Side-chain swaps in a minibinder against Thermocrinis Cmr5

The target was the CRISPR type III-B/RAMP module-associated protein Cmr5 from Thermocrinis.

Target sequence: MRSKVQKLAQLAYECVKEVKGKEFASKYLAYARKLPSMITYNGLLTTVAFAKTKAKKEDAWRKLLEHLEKFLRKEGIKQDNKDLIEFLSEREVQEYRFITKRVLDFSQWLKRVAEGEIEDEGKAD

Starting minibinder sequence: MPKIYREVAKKLSKAKSSSEVYKLAKKLNKEFDKEDVKLLASFLENDKNVKELLKFYLNGRISKLDMILKLLFKMKRSERFKELVKEIQ

Folding the sequences together gives this model.
């Protein structure tokens, strides 16, 4: 049986593989790098709401949102087809904070895996 | 009834999507101080989940923008909001 850490890392790897080689991969990496701090300082619901406004024009944000939702489904936290913002807005504060910590943990793995798998075009200097 | 409730309800009733609710939340985040947030939360004072949420905000456990955003969504779903919007129209 896989540990919780192994499951997080595996899902992050699967998510990043979907993005690797796509035109938007470098932007996905840039956003994945920012995601943990956005969640920590602005909150999960705010971060998701912001990303949704960007997802209309940016495939990288759309994929990040899809990957966050995939994580929530794999954890059994989200089982419905509600919009992610609506789902999060409906959580009571204790559950909302638990979900936030779980998504923060996943986002840190997503950042690590994206940094390892996607070429960083902005790393020069 | 505080003036802020009618003003927020009017703007919120025009928000047709979660993105538009978010835009309103950003605007209120710039305009509202802590007392304004407490007053907005009082719109839902009979909701014990809102009381707990307010405690977390006041203790710095959730951001002001997260707090406002959750309040707007809860407000939009509430019977009190639906009644207030009918009175405005």
């Amino acid at each position: 049986m896989r540990s919780k850490v192994q499951k997080l890392a595996q899902l992050a790897y699967e998510c990043v593989k979907e993005v690797k080689g796509k035109e938007f991969a470098s932007k996905y990496l840039a956003y994945a790098r920012k995601l943990p701090s956005m969640i920590t300082y602005n909150g999960l619901l705010t971060t998701v709401a912001f990303a949704k406004t960007k997802a209309k024009k940016e495939d990288a944000w759309r994929k990040l949102l899809e990957h966050l939702e995939k994580f929530l489904r794999k954890e059994g936290i989200k089982q419905d087809n509600k919009d992610l913002i609506e789902f999060l807005s409906e959580r009571e504060v204790q559950e909302y904070r638990f979900i936030t910590k779980r998504v923060l943990d996943f986002s840190q793995w997503l950042k690590r895996v994206a940094e390892g798998e996607i070429e960083d075009e902005g790393k020069a200097d | 009834m505080p003036k802020i409730y009618r003003e927020v309800a009017k703007k919120l009733s025009k928000a047709k999507s979660s993105s538009e609710v978010y835009k309103l939340a950003k605007k209120l985040n710039k305009e509202f101080d802590k007392e304004d947030v407490k007053l907005l939360a009082s719109f839902l004072e009979n909701d014990k989940n809102v009381k707990e949420l307010l405690k977390f905000y006041l203790n710095g456990r959730i951001s002001k923008l997260d707090m406002i955003l959750k309040l707007l969504f809860k407000m939009k779903r509430s019977e009190r909001f639906k009644e207030l919007v009918k009175e405005i129209q």

Every structure and binding outcome described here was predicted by computation, and none was measured.

The first variant, Y22L/R61Y, ranked level with the starting design, which remained the parent. In binder helix 2, Leu22 kept the tyrosine's contacts with target Ala49 and Phe50 but no longer reached Thr53. In a binder loop, Tyr61 still lay against target Arg97, shedding both the arginine's like charge and a backbone hydrogen bond. Gains and losses may have cancelled.

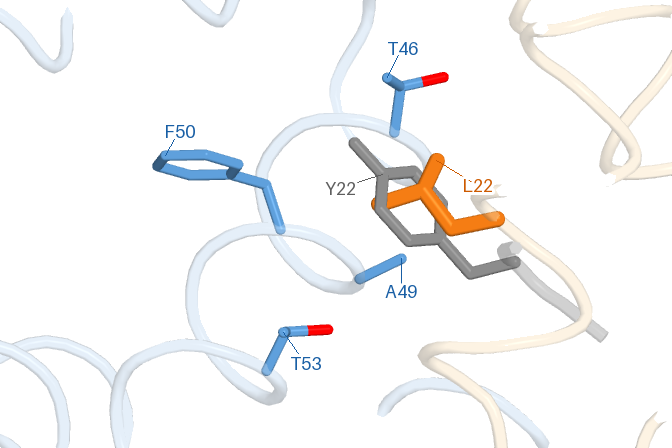
Y22L, with the old side chain in gray, the new one in orange and target Thr46, Ala49, Phe50 and Thr53 in blue. The close-ups each come from a single predicted structure, whose polar contacts are dashed; a bond that most other predictions lack is treated as absent in the text.

E52I, in binder helix 4, was predicted to impair binding. Glu52 had touched target Val93 and Gln94 and hydrogen-bonded to the latter. Isoleucine, lacking a polar group, kept only the Val93 contact, suggesting that the link to Gln94 mattered.

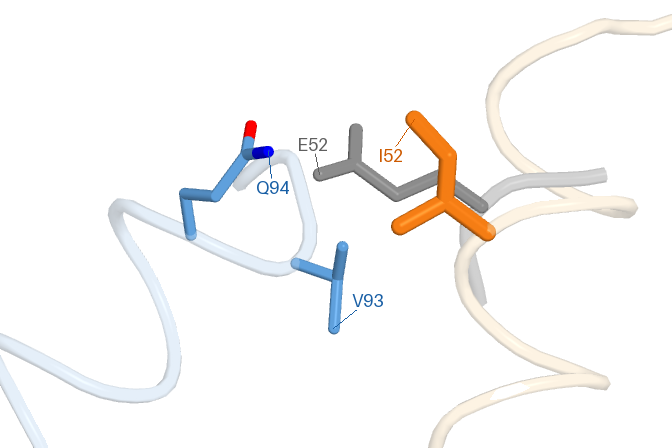
E52I beside target Val93 and Gln94.

S18A/F56D/R61E/K70F ranked far lower. In the parent, binder Ser18 met target Ile85, Phe56 covered target Val93 and Arg97, Arg61 also met Arg97, and Lys70 hydrogen-bonded to the target backbone at Leu88, Ser89 and Arg91. The variant could not be placed reliably on the target, and no single swap could be blamed.

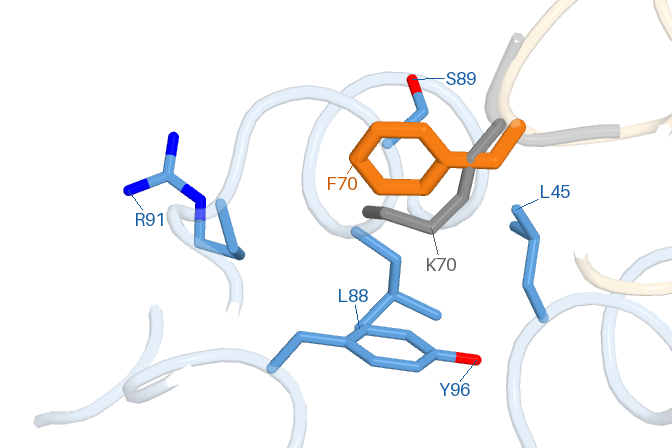
K70F with target Leu45, Leu88, Ser89, Arg91 and Tyr96.

With N49D, the modelled interaction got stronger, and this variant became the parent. Asn49, in binder helix 4, had hydrogen-bonded to target Glu92. Aspartate stayed against Glu92 but also touched Val93 and bonded to its backbone. A carboxylate suits the exposed amides at the start of a helix, which may have outweighed repulsion from Glu92.

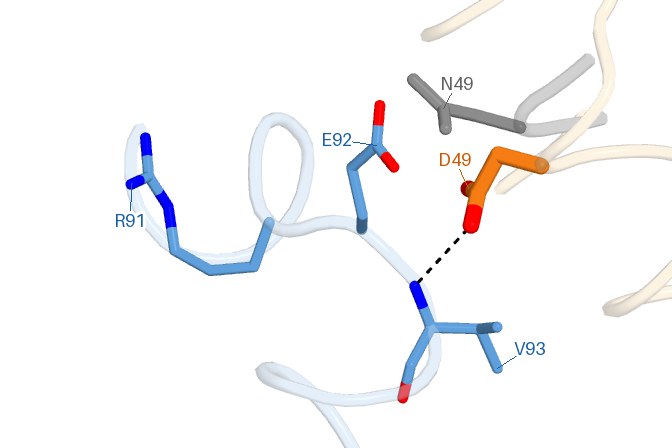
N49D near target Arg91, Glu92 and Val93.

Predicted affinity was higher with S18T, which was carried forward. Both serine and threonine rested against target Ile85, and the added methyl group plausibly fitted that hydrophobic neighbor better. Binder Asp66 also gained packing against target Tyr96.

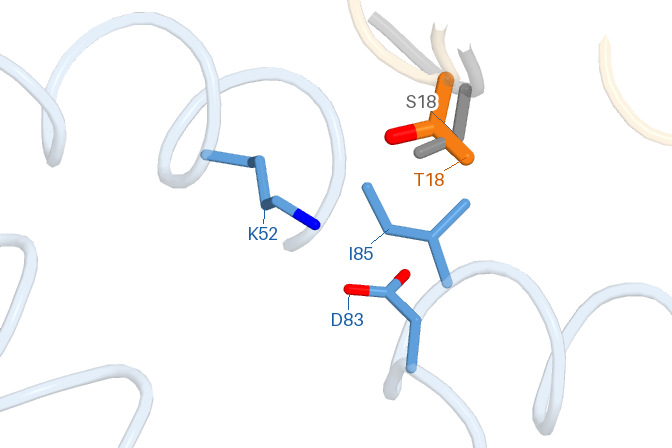
S18T with target Lys52, Asp83 and Ile85.

F73M was expected to hurt binding. Phe73, in binder helix 5, had lain across target Ile85 and Ser89, whereas methionine touched Glu86 and Ser89. Binder Asp66 also lost its packing against target Tyr96. The flexible chain seemed a poor substitute for a ring over Ile85.

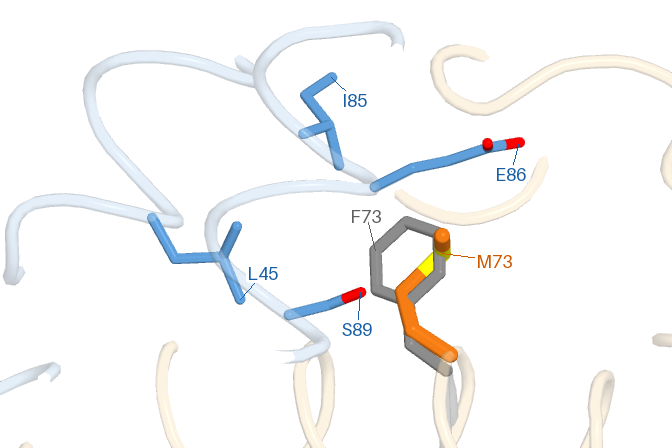
F73M with target Leu45, Ile85, Glu86 and Ser89.

The double swap S17D/S19T ranked higher and became the parent. Binder loop position 17 had no lasting target contact before or after, and position 19 only grazed target Lys52 and Thr53 in either form. The contacts did not explain the gain.

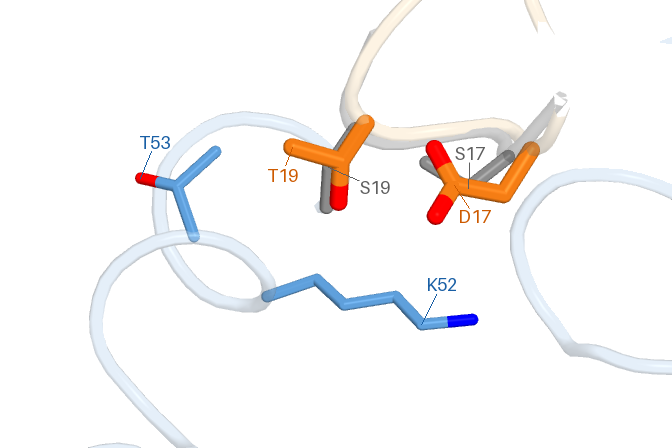
S17D/S19T with target Lys52 and Thr53.

K70H weakened the modelled interaction. Histidine preserved the packing of binder Lys70 against target Leu45 and Tyr96 but lost its hydrogen bonds to the backbone of Leu88 and Arg91. Lysine's long reach toward those carbonyls was probably useful in this parent.

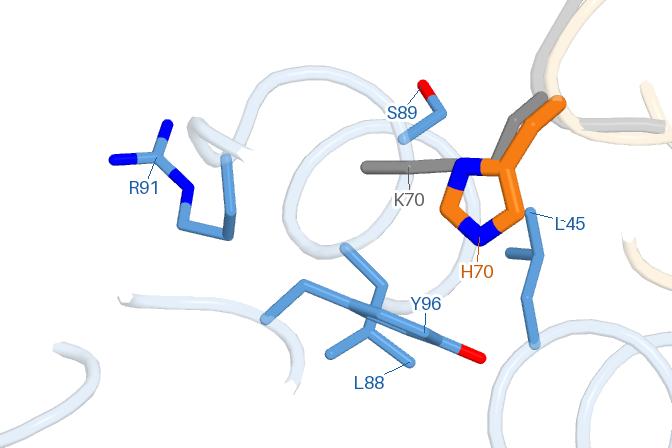
K70H among target Leu45, Leu88, Ser89, Arg91 and Tyr96.

M67A left the ranking essentially unchanged and was not kept. Neither side chain at this position in binder helix 5 engaged the target steadily, and small contact shifts elsewhere had no evident net effect.

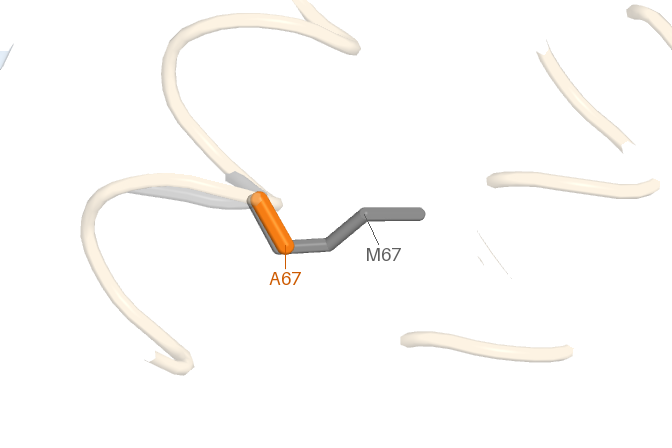
M67A, with no target residue near enough to draw.

R61E alone made no appreciable difference to predicted affinity, so the parent stood. The swap replaced a like-charge pairing between binder Arg61 and target Arg97 with a salt bridge. Such bridges can yield little when water competes for both charges, as may have happened here.

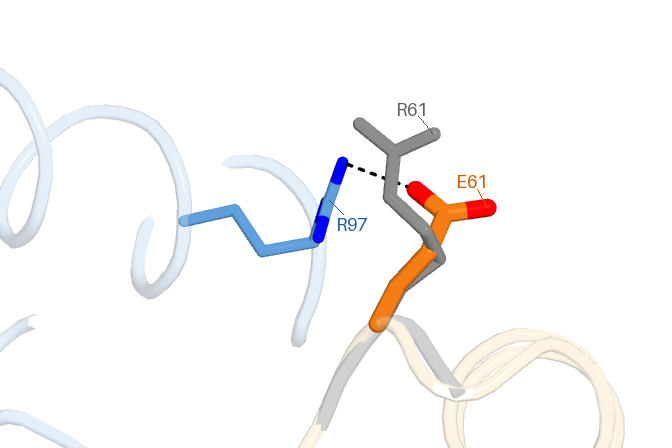
R61E beside target Arg97.

V85A ranked about the same as the parent and was set aside. Neither valine nor alanine at this site in binder helix 6 held a contact with the target. A new hydrogen bond from binder Thr18 to target Lys52 brought no apparent benefit.

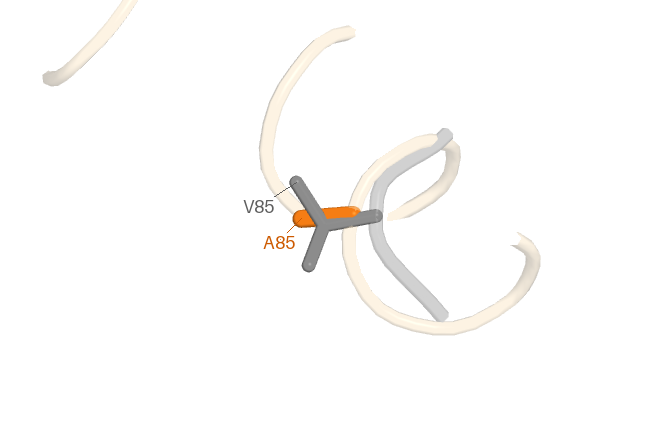
V85A, with no target residue within drawing range.

Predicted affinity was lower with F56L. The ring of binder Phe56 had spanned target Val93 and Arg97, while the smaller leucine reached only Arg97. A broad aromatic face appeared better suited to covering both.

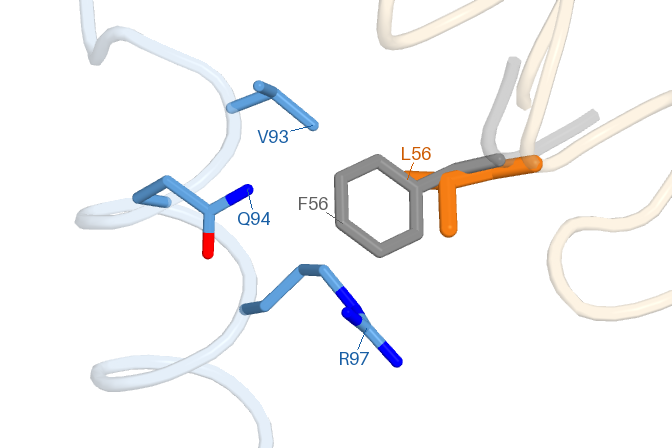
F56L with target Val93, Gln94 and Arg97.

L53Y/F56M/F73Y/R77S was predicted to impair binding severely. Binder Tyr53 kept the leucine's contact with target Val93, adding Tyr96 and a hydrogen bond to the Arg91 backbone, and binder Tyr73 stayed on target Ile85 and Ser89. However, Met56 only brushed target Val93 and Arg97, and Ser77 gave up the arginine's hydrogen bonds to target Ser89 and its contact with Glu90. Binder Lys70 also lost its links to target Leu45 and Leu88. These losses probably outweighed the additions, which included new bonds to target Lys56, though the four swaps could not be separated.

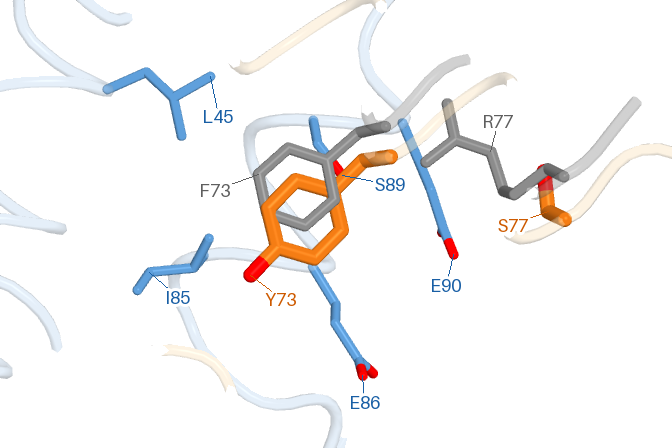
F73Y/R77S with target Leu45, Ile85, Glu86, Ser89 and Glu90.

K55D/R61E/M67A/K70H was predicted to improve binding, and all four swaps passed into the parent. Binder Glu61 leaned on target Arg97 with a salt bridge in place of repulsion, while His70 retained packing against target Leu45 and Tyr96 without lysine's backbone bonds. Binder positions 55 and 67 had no persistent target contacts in either form. Singly, R61E and M67A had been neutral and K70H unfavorable, and K55D was never tried alone. The gain could have come from Asp55, the more negative overall charge or an interplay among the swaps.

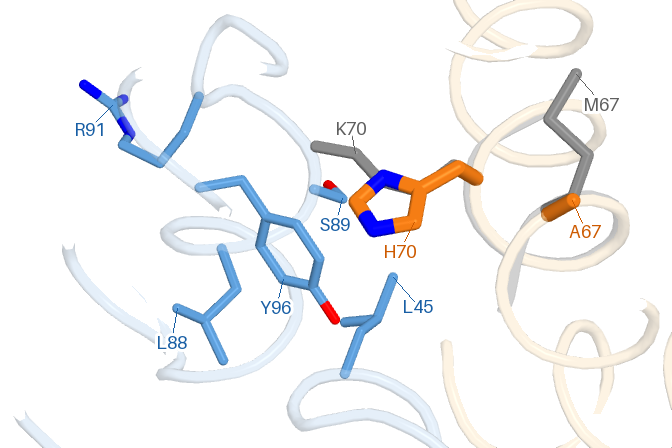
K70H/M67A with target Leu45, Leu88, Ser89, Arg91 and Tyr96.

The modelled interaction became much weaker with D49Y. Tyrosine still touched target Val93 but lost the aspartate's bond to that backbone and its contact with Glu92. Nearby, binder Glu52 parted from target Gln94. The bulky ring may thus have disturbed a cluster of polar contacts.

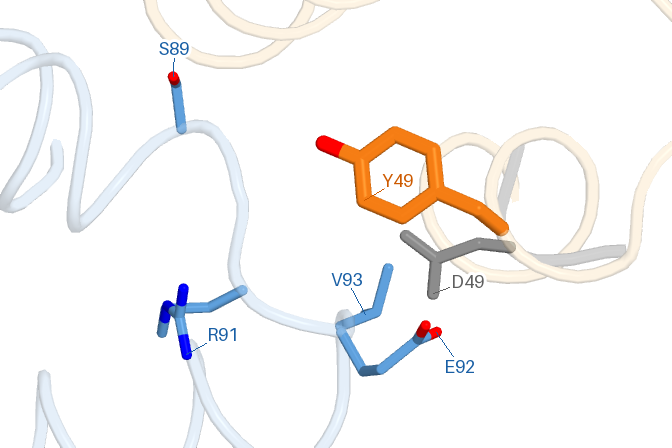
D49Y near target Ser89, Arg91, Glu92 and Val93.

T19H/F56D/L65N/F73I ranked far below the parent. Binder Thr19 had been peripheral, but Phe56 had covered target Val93 and Arg97, Leu65 had met target Thr46, and Phe73 had touched target Leu45, Ile85 and Ser89. No dependable bound arrangement emerged. Altering three hydrophobic contact residues together was a likely cause; F56D was common to both variants that could not be placed, but was never isolated.

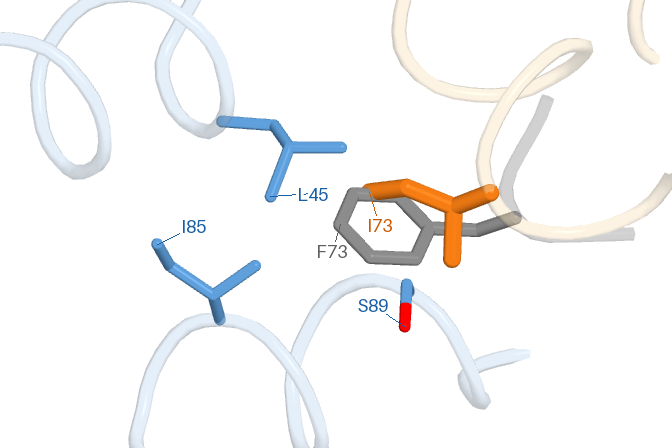
F73I with target Leu45, Ile85 and Ser89.

E7K/K74A was expected to hurt binding. Position 7, in binder helix 1, formed no stable target contact with either residue, and alanine removed only a glancing approach of binder Lys74 to target Arg91. The contacts offered no clear reason for the decline.

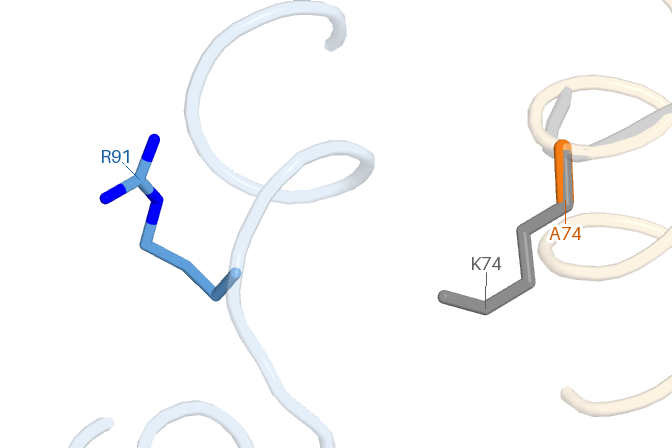
K74A near target Arg91.

The best design overall carried S17D/S18T/S19T/N49D/K55D/R61E/M67A/K70H. It ranked far higher than the starting design, and its interface was predicted with confidence.

Final sequence: MPKIYREVAKKLSKAKDTTEVYKLAKKLNKEFDKEDVKLLASFLENDKDVKELLDFYLNGEISKLDAILHLLFKMKRSERFKELVKEIQ

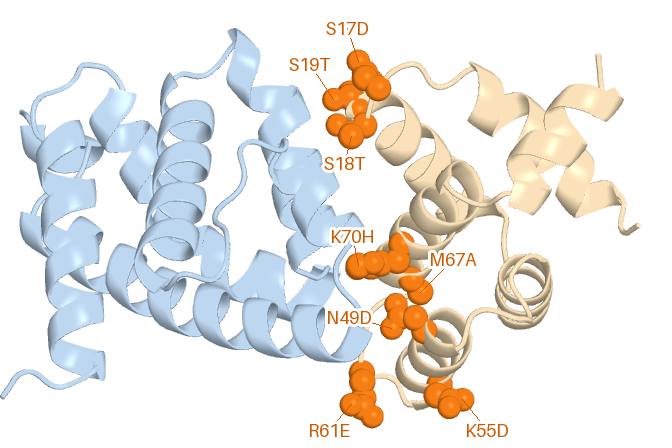
The final complex, with the target in pale blue, the binder in pale orange and side chains that differ from the start as orange spheres.

The predictions favored an interface carried by binder helices 4 and 5. On helix 4, they preferred a compact aspartate at 49 for the backbone of target Val93, a hydrogen-bonding glutamate at 52 for target Gln94, and phenylalanine at 56 across target Val93 and Arg97. Target Ile85 was best served by phenylalanine at 73 on helix 5 and threonine at 18 on helix 2. Binder Asp66, bonded to target Thr46 and Tyr96, and Arg77, bonded to target Ser89, supplied further polar links, although neither was tested alone. Position 70 preferred lysine in a direct comparison, and histidine was accepted only alongside K55D/R61E/M67A.

The predictions argued against replacing either interface phenylalanine with a nonaromatic side chain, putting a bulky ring at 49 or making 52 hydrophobic. They also gave no reason to expect that an added salt bridge would, by itself, make a better binder.